Designing a minibinder against a Crenobacter chalcone isomerase domain protein

The target is a chalcone isomerase domain-containing protein from Crenobacter, possibly just one domain of it. The site centers on two strands and their connecting loop, where aromatic and aliphatic side chains lie among charged ones, and extends to nearby loops and helices. The binder has 70 residues and three helices. Every structure and every effect on binding described here is a computed estimate, presumably reasonable but never measured.

Target sequence: MSAKFNSLVLSACLALMAGLAHALPPALAQTPALEVLGKGTMRWFGLKLYDAALFTPAGAPWQAGAPYALELRYARAFEGEALARSSGDEIARQGVPQAEIERYVELLRGVFPDVAAGDVIVGARRADGGASFWHNGRPVGRIDDPVFARRFFGIWLAPTTREPALRRALTKEGR

Starting binder sequence: SKEEKKKLFFEFRKKLEKAMDENPYKEPNYDLTYEIFVEMGLSDEEIDEMVEFIAEHKEELEEELEELEQ

Co-folded model of the target and the binder:
């Protein structure tokens, strides 16, 4: 009962700008457009941490090898360091060797800003397999390693996720 | 009973939310949750039971929270 509960906290909050519900950064414009497939809420001991939305081409069923975006609208503030560490802990649960986890956390430290309540982080898997990130519409980094990208988005989307109800809500699986 | 634990969970959640609203950058952690359960009068054994109950019934409790928050 220690740091592990802290690492389960995760990833969380929203702001925004604009427009349409769940507007993605313009750099993600494509044909067919990324459209919402599913949405869910992440809670920790009942405390809402963020709302999540998964966008896929034309809102089609999610495919790990296709482009997609995950939007996190945070309900609470978090330090970027905490977000990077928590992501590493969740990736580790996929059976990833510790040396790779340390490398991934360092990459994520270069990407994750501190977030305030209401801030939005968008992470996208690009067609080339890498990951790109935005904070409140501003690009904050790219990570080109496709194995990292699969493992990072696997925090929410892999069958081994710690949050199977959130995964079902995001992918609309099991309806 | 299960209904008693649900009532304790909803009370706990309100206290947790208030504590976090008073310090928006504080990371939620187990020490804070433990302190809140102690404030509510639970023994260490009852706290362990509540933590297990919340983990076991997470989806049901979250559905009920969403209904109440409408």
């Amino acid at each position: 009962m220690s740091a592990k509960f802290n690492s389960l906290v995760l990833s969380a909050c929203l702001a925004l700008m604009a427009g349409l519900a769940h507007a993605l950064p313009p750099a993600l414009a494509q044909t067919p457009a990324l459209e919402v497939l599913g949405k869910g809420t992440m809670r920790w001991f009942g405390l809402k941490l963020y709302d999540a939305a998964l966008f896929t081409p034309a809102g089609a069923p999610w495919q790990a090898g296709a482009p997609y975006a995950l939007e996190l609208r945070y309900a609470r503030a978090f330090e970027g360091e905490a977000l990077a560490r928590s992501s590493g802990d969740e990736i580790a649960r996929q059976g990833v060797p510790q040396a790779e986890i340390e490398r991934y956390v360092e990459l994520l430290r270069g990407v994750f800003p501190d977030v305030a309540a209401g801030d939005v982080i968008v992470g996208a898997r690009r067609a080339d397999g890498g990951a790109s990130f935005w904070h409140n519409g501003r690009p904050v980094g790219r990570i080109d390693d496709p194995v990292f990208a699969r493992r990072f988005f696997g925090i929410w989307l892999a069958p081994t996720t710690r949050e199977p109800a959130l995964r079902r809500a995001l992918t609309k699986e099991g309806r | 009973s299960k209904e008693e634990k649900k009532k304790l969970f909803f009370e706990f959640r309100k206290k947790l939310e208030k504590a976090m609203d008073e310090n928006p950058y504080k990371e939620p952690n187990y020490d804070l949750t433990y302190e809140i359960f102690v404030e509510m009068g639970l023994s260490d054994e009852e706290i362990d039971e509540m933590v297990e109950f919340i983990a076991e019934h997470k989806e049901e409790l979250e559905e009920e929270l969403e209904e109440l928050e409408q």

At the start, the binder's first helix lays Phe9, Phe12, Leu16 and Met20 against the target stretch of Trp44, Phe45, Gly46 and Leu47. Binder Pro28, in the following loop, and Thr33, in the second helix, also meet this stretch. The third helix touches target Phe45 and forms salt bridges with target Arg43, Glu163 and Arg168. This design is the initial running best, and each round changes the running best and is compared with it.

Round 1, Leu65→Lys in the third helix, is predicted to impair binding greatly. The leucine rests against target Arg43 and Gly46, whereas the lysine variant cannot be placed reliably on the target. A positive charge probably sits poorly beside the arginine.

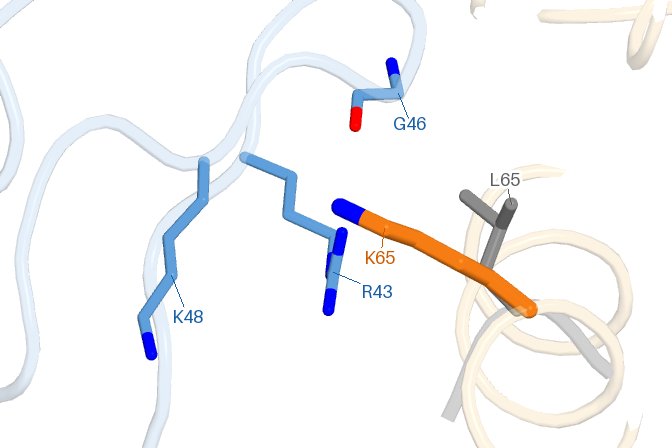
Leu65→Lys, overlaid on the earlier design's pose, with the old side chain gray, the new one orange, and target Arg43, Gly46 and Lys48 blue. Here and below, any dashes link polar atoms that lie close in one sampled model; the text follows the consensus of the predictions, so the two can differ.

Round 2, Asn29→Gly in the loop after the first helix, is disfavored by the calculation. The asparagine only grazes target Trp44, yet with glycine the binder's placement becomes uncertain. Added flexibility may unsettle the loop.

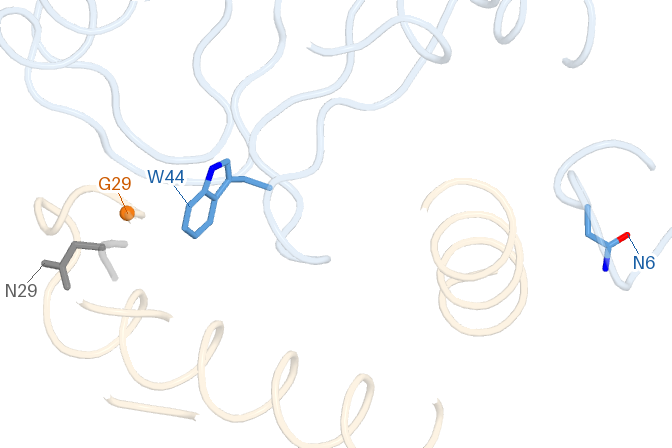
Asn29→Gly with target Asn6 and Trp44.

Round 3, Tyr30→Val in the second helix, leaves the prediction about level. Both side chains merely brush target Trp44. Binder Pro28 gains contact with target Phe78, while binder Glu62 approaches the like charge of target Glu163. The change is not kept.

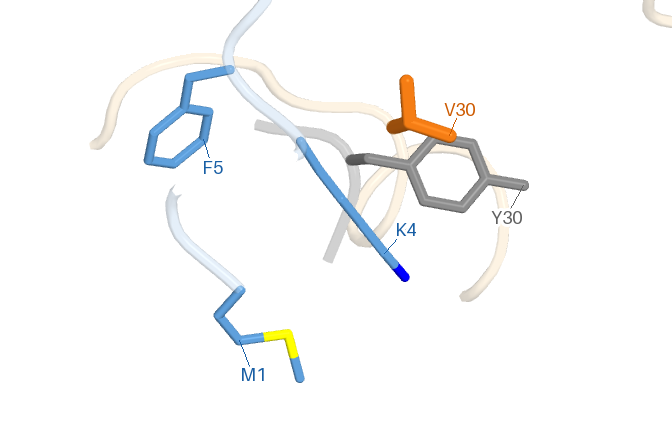
Tyr30→Val with target Met1, Lys4 and Phe5.

Round 4, Tyr30→Lys, makes no appreciable difference to predicted binding. Lysine has the same marginal contact with target Trp44, suggesting that this position contributes little. The starting design remains the running best.

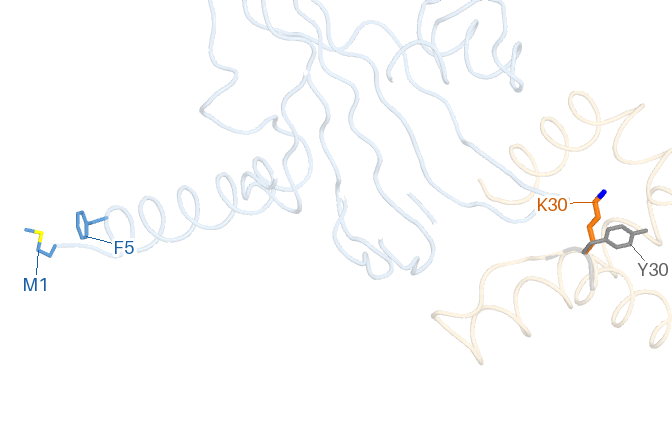
Tyr30→Lys with target Met1 and Phe5.

Round 5, Leu65→Glu, comes out behind in the prediction. Glutamate could in principle pair with target Arg43, but no dependable binding arrangement emerges. Since both charges fare poorly here, the leucine's nonpolar contact with target Arg43 and Gly46 is probably what matters.

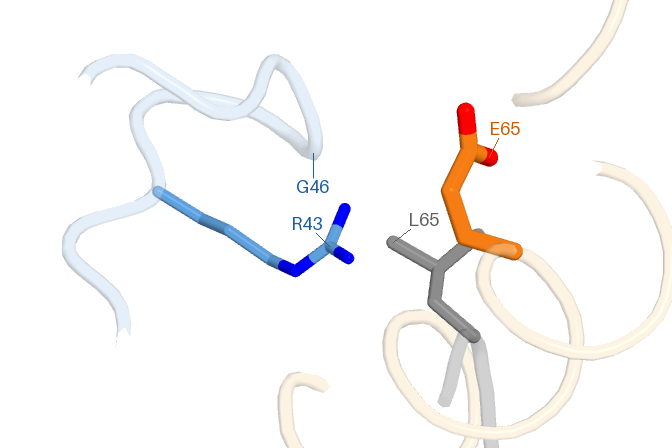
Leu65→Glu with target Arg43 and Gly46.

Round 6, Phe9→Tyr + Lys58→Val, is predicted to diminish binding. In the first helix, tyrosine only skims target Phe45 and Gly46, where phenylalanine sits snugly. In the third, valine gives up the lysine's hydrogen bond to the target Arg43 backbone and its salt bridge with target Glu163. Binder Tyr25 and Glu59 also lose their contacts, and new ones at target Gly46 and Leu47 apparently fail to compensate. Either change could be responsible.

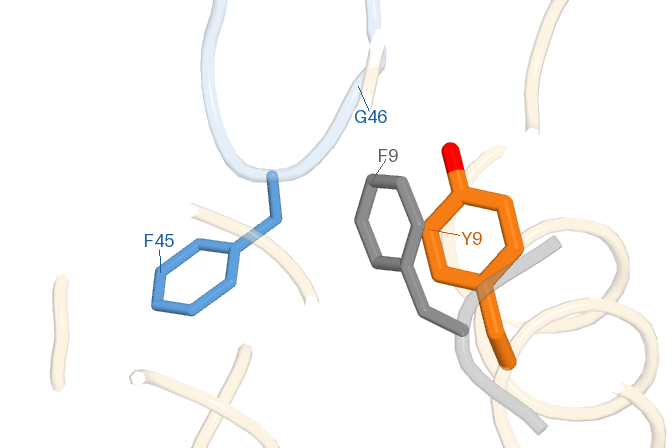
Phe9→Tyr with target Phe45 and Gly46.

Round 7, Thr33→Val in the second helix, is predicted to boost binding greatly and gives a new running best. Both residues lie against target Trp44 and Phe45. Valine has nearly the shape of threonine, with a methyl in place of the hydroxyl, so the gain plausibly comes from no longer burying a polar group against aromatic rings.

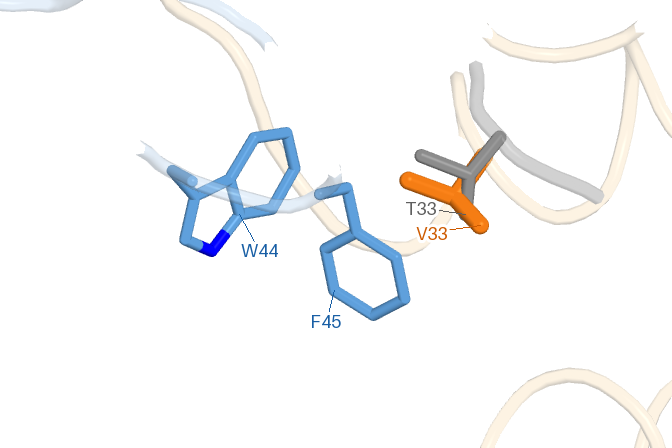
Thr33→Val with target Trp44 and Phe45.

Round 8, Pro28→Tyr + Lys58→Tyr + Glu59→Gln, is strongly disfavored by the calculation. In the running best, the loop proline touches target Trp44 and Phe78, while binder Lys58 and Glu59 pair with target Glu163 and Arg168, respectively. The variant has no trustworthy placement. Removing both charges and reshaping the loop could each contribute.

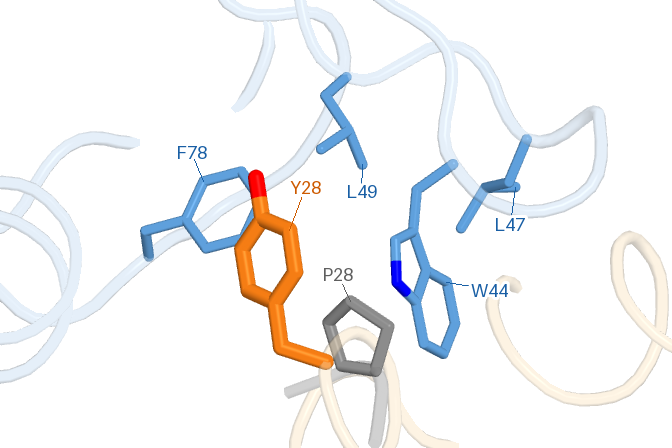
Pro28→Tyr, overlaid on the earlier design's pose, with target Trp44, Leu47, Leu49 and Phe78.

Round 9, Phe12→Tyr + Asn29→Trp, comes out far behind in the prediction. Tyrosine keeps the first helix's contact with target Phe45 and adds a hydrogen bond to its backbone. Tryptophan lies against target Trp44, Leu49 and Phe78, much more than asparagine reaches. These contacts do not explain the result, and they show why added contact alone is a poor guide.

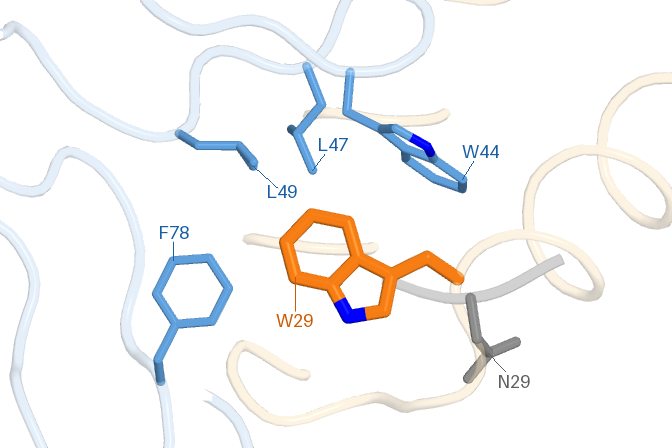
Asn29→Trp with target Trp44, Leu47, Leu49 and Phe78.

Round 10, Arg13→His in the first helix, is about even by the score. Histidine keeps the contact with target Gly46 and removes a positive charge near target Arg43, while binder Pro28 gains contact with target Leu47. Easing that repulsion seems to matter little by itself, and the running best stays.

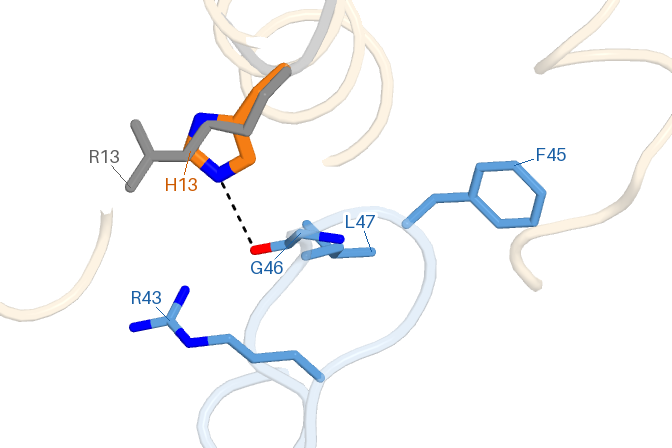
Arg13→His with target Arg43, Phe45, Gly46 and Leu47.

Round 11, Arg13→His + Leu16→Phe + Glu66→Asp, is predicted to improve binding, and all three changes carry forward. In the running best, binder Leu16 contacts only target Leu47, but phenylalanine spans target Trp44, Phe45 and Leu47. In the third helix, aspartate forms a salt bridge with target Arg43, which the longer glutamate hardly reaches. Histidine makes only light contact, and binder Met20 and Pro28 gain contacts with target Arg76 and Leu47, respectively. Because histidine alone is neutral, the broader aromatic contact and the salt bridge are the likelier causes, though neither is isolated.

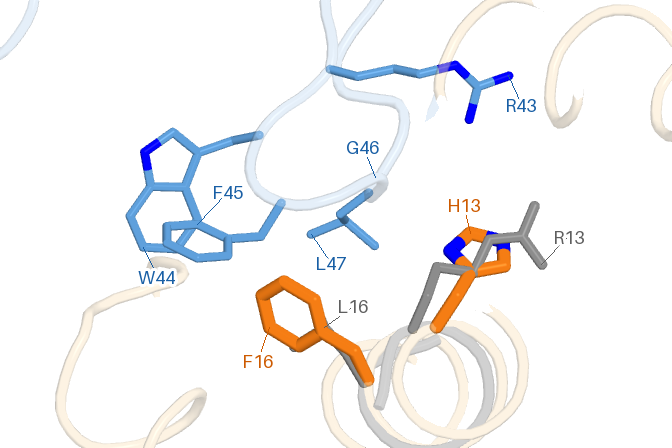
Leu16→Phe + Arg13→His with target Arg43, Trp44, Phe45, Gly46 and Leu47.

Round 12, Ala19→Val + Glu62→Asp, comes out ahead in the prediction and becomes the running best. Binder position 19, in the first helix, has no consistent contact with the target either way, and both acids at position 62, in the third, lean on target Arg43. The contacts leave this gain unexplained.

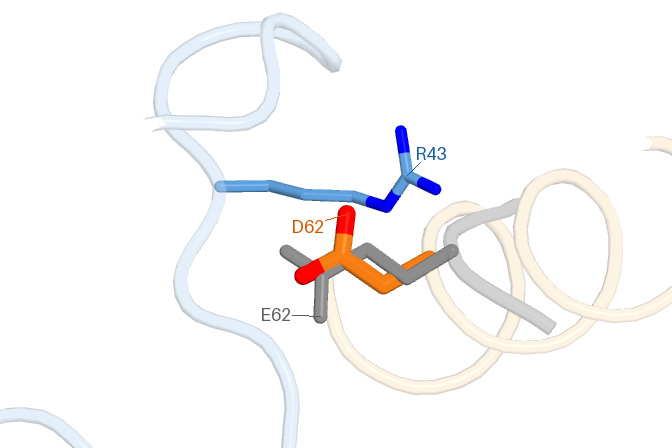
Glu62→Asp with target Arg43.

Round 13, Glu17→Asp + Pro24→Met + Glu69→Arg, is inferior by the score. Binder positions 17, in the first helix, and 24, in the loop, stay at the fringe of the interface. Near the end of the third helix, arginine replaces a salt bridge to target Arg43 with two neighboring positive charges. That reversal is the most plausible cause, although it is not tested alone.

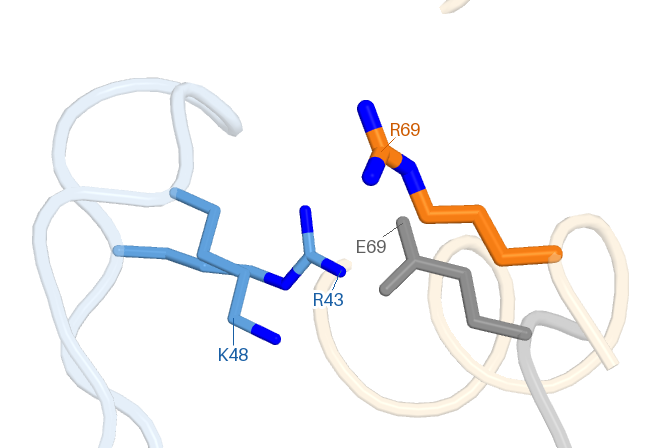
Glu69→Arg with target Arg43 and Lys48.

Round 14, Val33→Tyr + Lys58→Arg + Asp66→Glu, is predicted to diminish binding sharply. Arginine preserves the lysine's interactions, but glutamate trades the salt bridge with target Arg43 for a hydrogen bond to target Thr41. Tyrosine still meets target Trp44 and Phe45, while binder Phe16 loses touch with the latter. Crowding by the larger ring, the lost charge pair, or both may account for the drop.

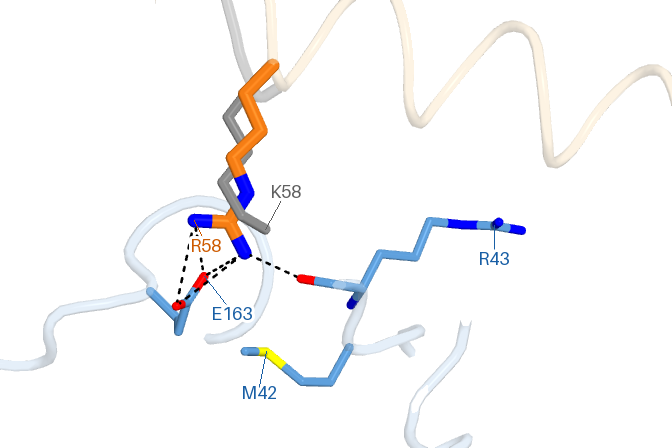
Lys58→Arg with target Met42, Arg43 and Glu163.

Round 15, Pro28→Trp + Glu59→Asp, is disfavored by the calculation. Tryptophan adds target Leu49 and Phe78 to the proline's contacts, and binder His13 and Glu17 gain polar interactions. The shorter aspartate keeps the salt bridge with target Arg168 but loses target Ala165, and binder Phe16 again parts from target Phe45. These losses may outweigh the additions.

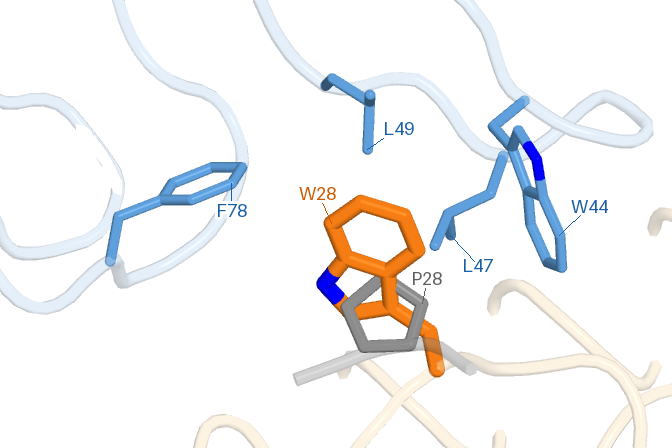
Pro28→Trp with target Trp44, Leu47, Leu49 and Phe78.

Round 16, Tyr25→Arg + Glu59→Phe + Leu65→Phe, is predicted to impair binding. In the binder's loop, arginine gives up the tyrosine's contact with target Ala77. Binder Phe59 still touches target Ala165 but cannot form a salt bridge with target Arg168, while binder Phe65 retains the leucine's partners. Binder Phe9 also shifts from target Gly46 to Phe45. The lost interactions offer a likely explanation, but the changes cannot be separated.

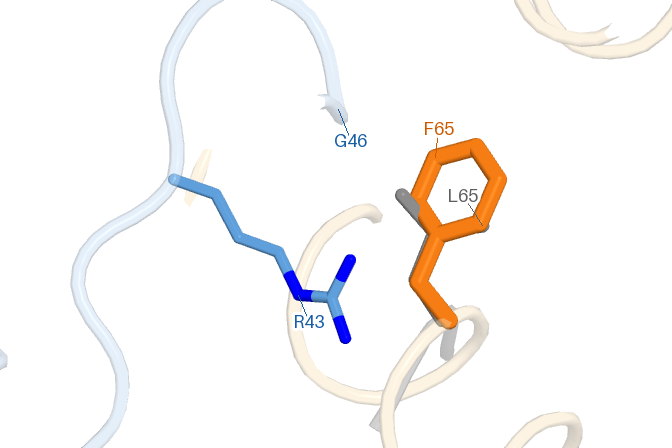
Leu65→Phe with target Arg43 and Gly46.

The overall best is the design from round 12, which carries Arg13→His + Leu16→Phe + Ala19→Val + Thr33→Val + Glu62→Asp + Glu66→Asp. It is far superior to the start by the score, and its interface is predicted with confidence.

Final binder sequence: SKEEKKKLFFEFHKKFEKVMDENPYKEPNYDLVYEIFVEMGLSDEEIDEMVEFIAEHKEELDEELDELEQ

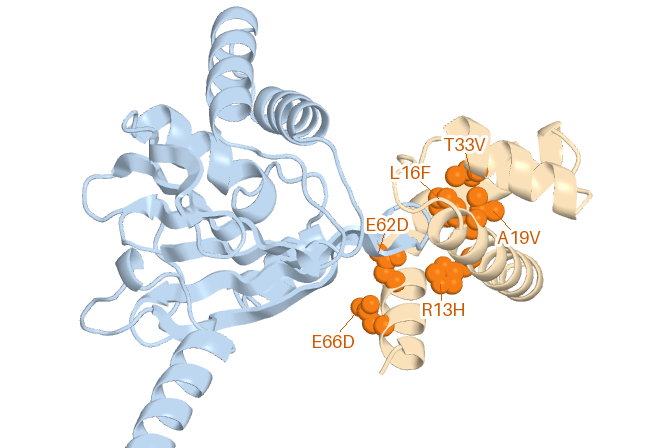
The final complex, with the target pale blue, the binder pale orange, and side chains that differ from the start as orange spheres.

The predictions favor a close nonpolar fit around target Trp44, Phe45, Gly46 and Leu47, supplied by binder Phe9, Phe12, Phe16, Met20, Pro28, Val33, Val51 and Ile54. The clearest single preferences are for a small nonpolar side chain at binder position 33 and for leucine over either charge at 65. Around this core, they favor complementary charges: acids at binder positions 62, 66 and 69 near target Arg43, binder Asp21 beside target Arg76, binder Lys58 beside target Glu163, and binder Glu59 beside target Arg168. Support for these pairs comes from modelled contacts and combined changes, so it is less direct. Binder position 30 tolerates both substitutions tried.

The predictions argue against glycine at binder position 29 and, with the caution due to combined changes, against breaking the salt bridges, adding hydroxyls to binder Phe9 or Phe12, or placing large aromatic rings at binder positions 28, 29 or 33, even when those rings touch more of the target.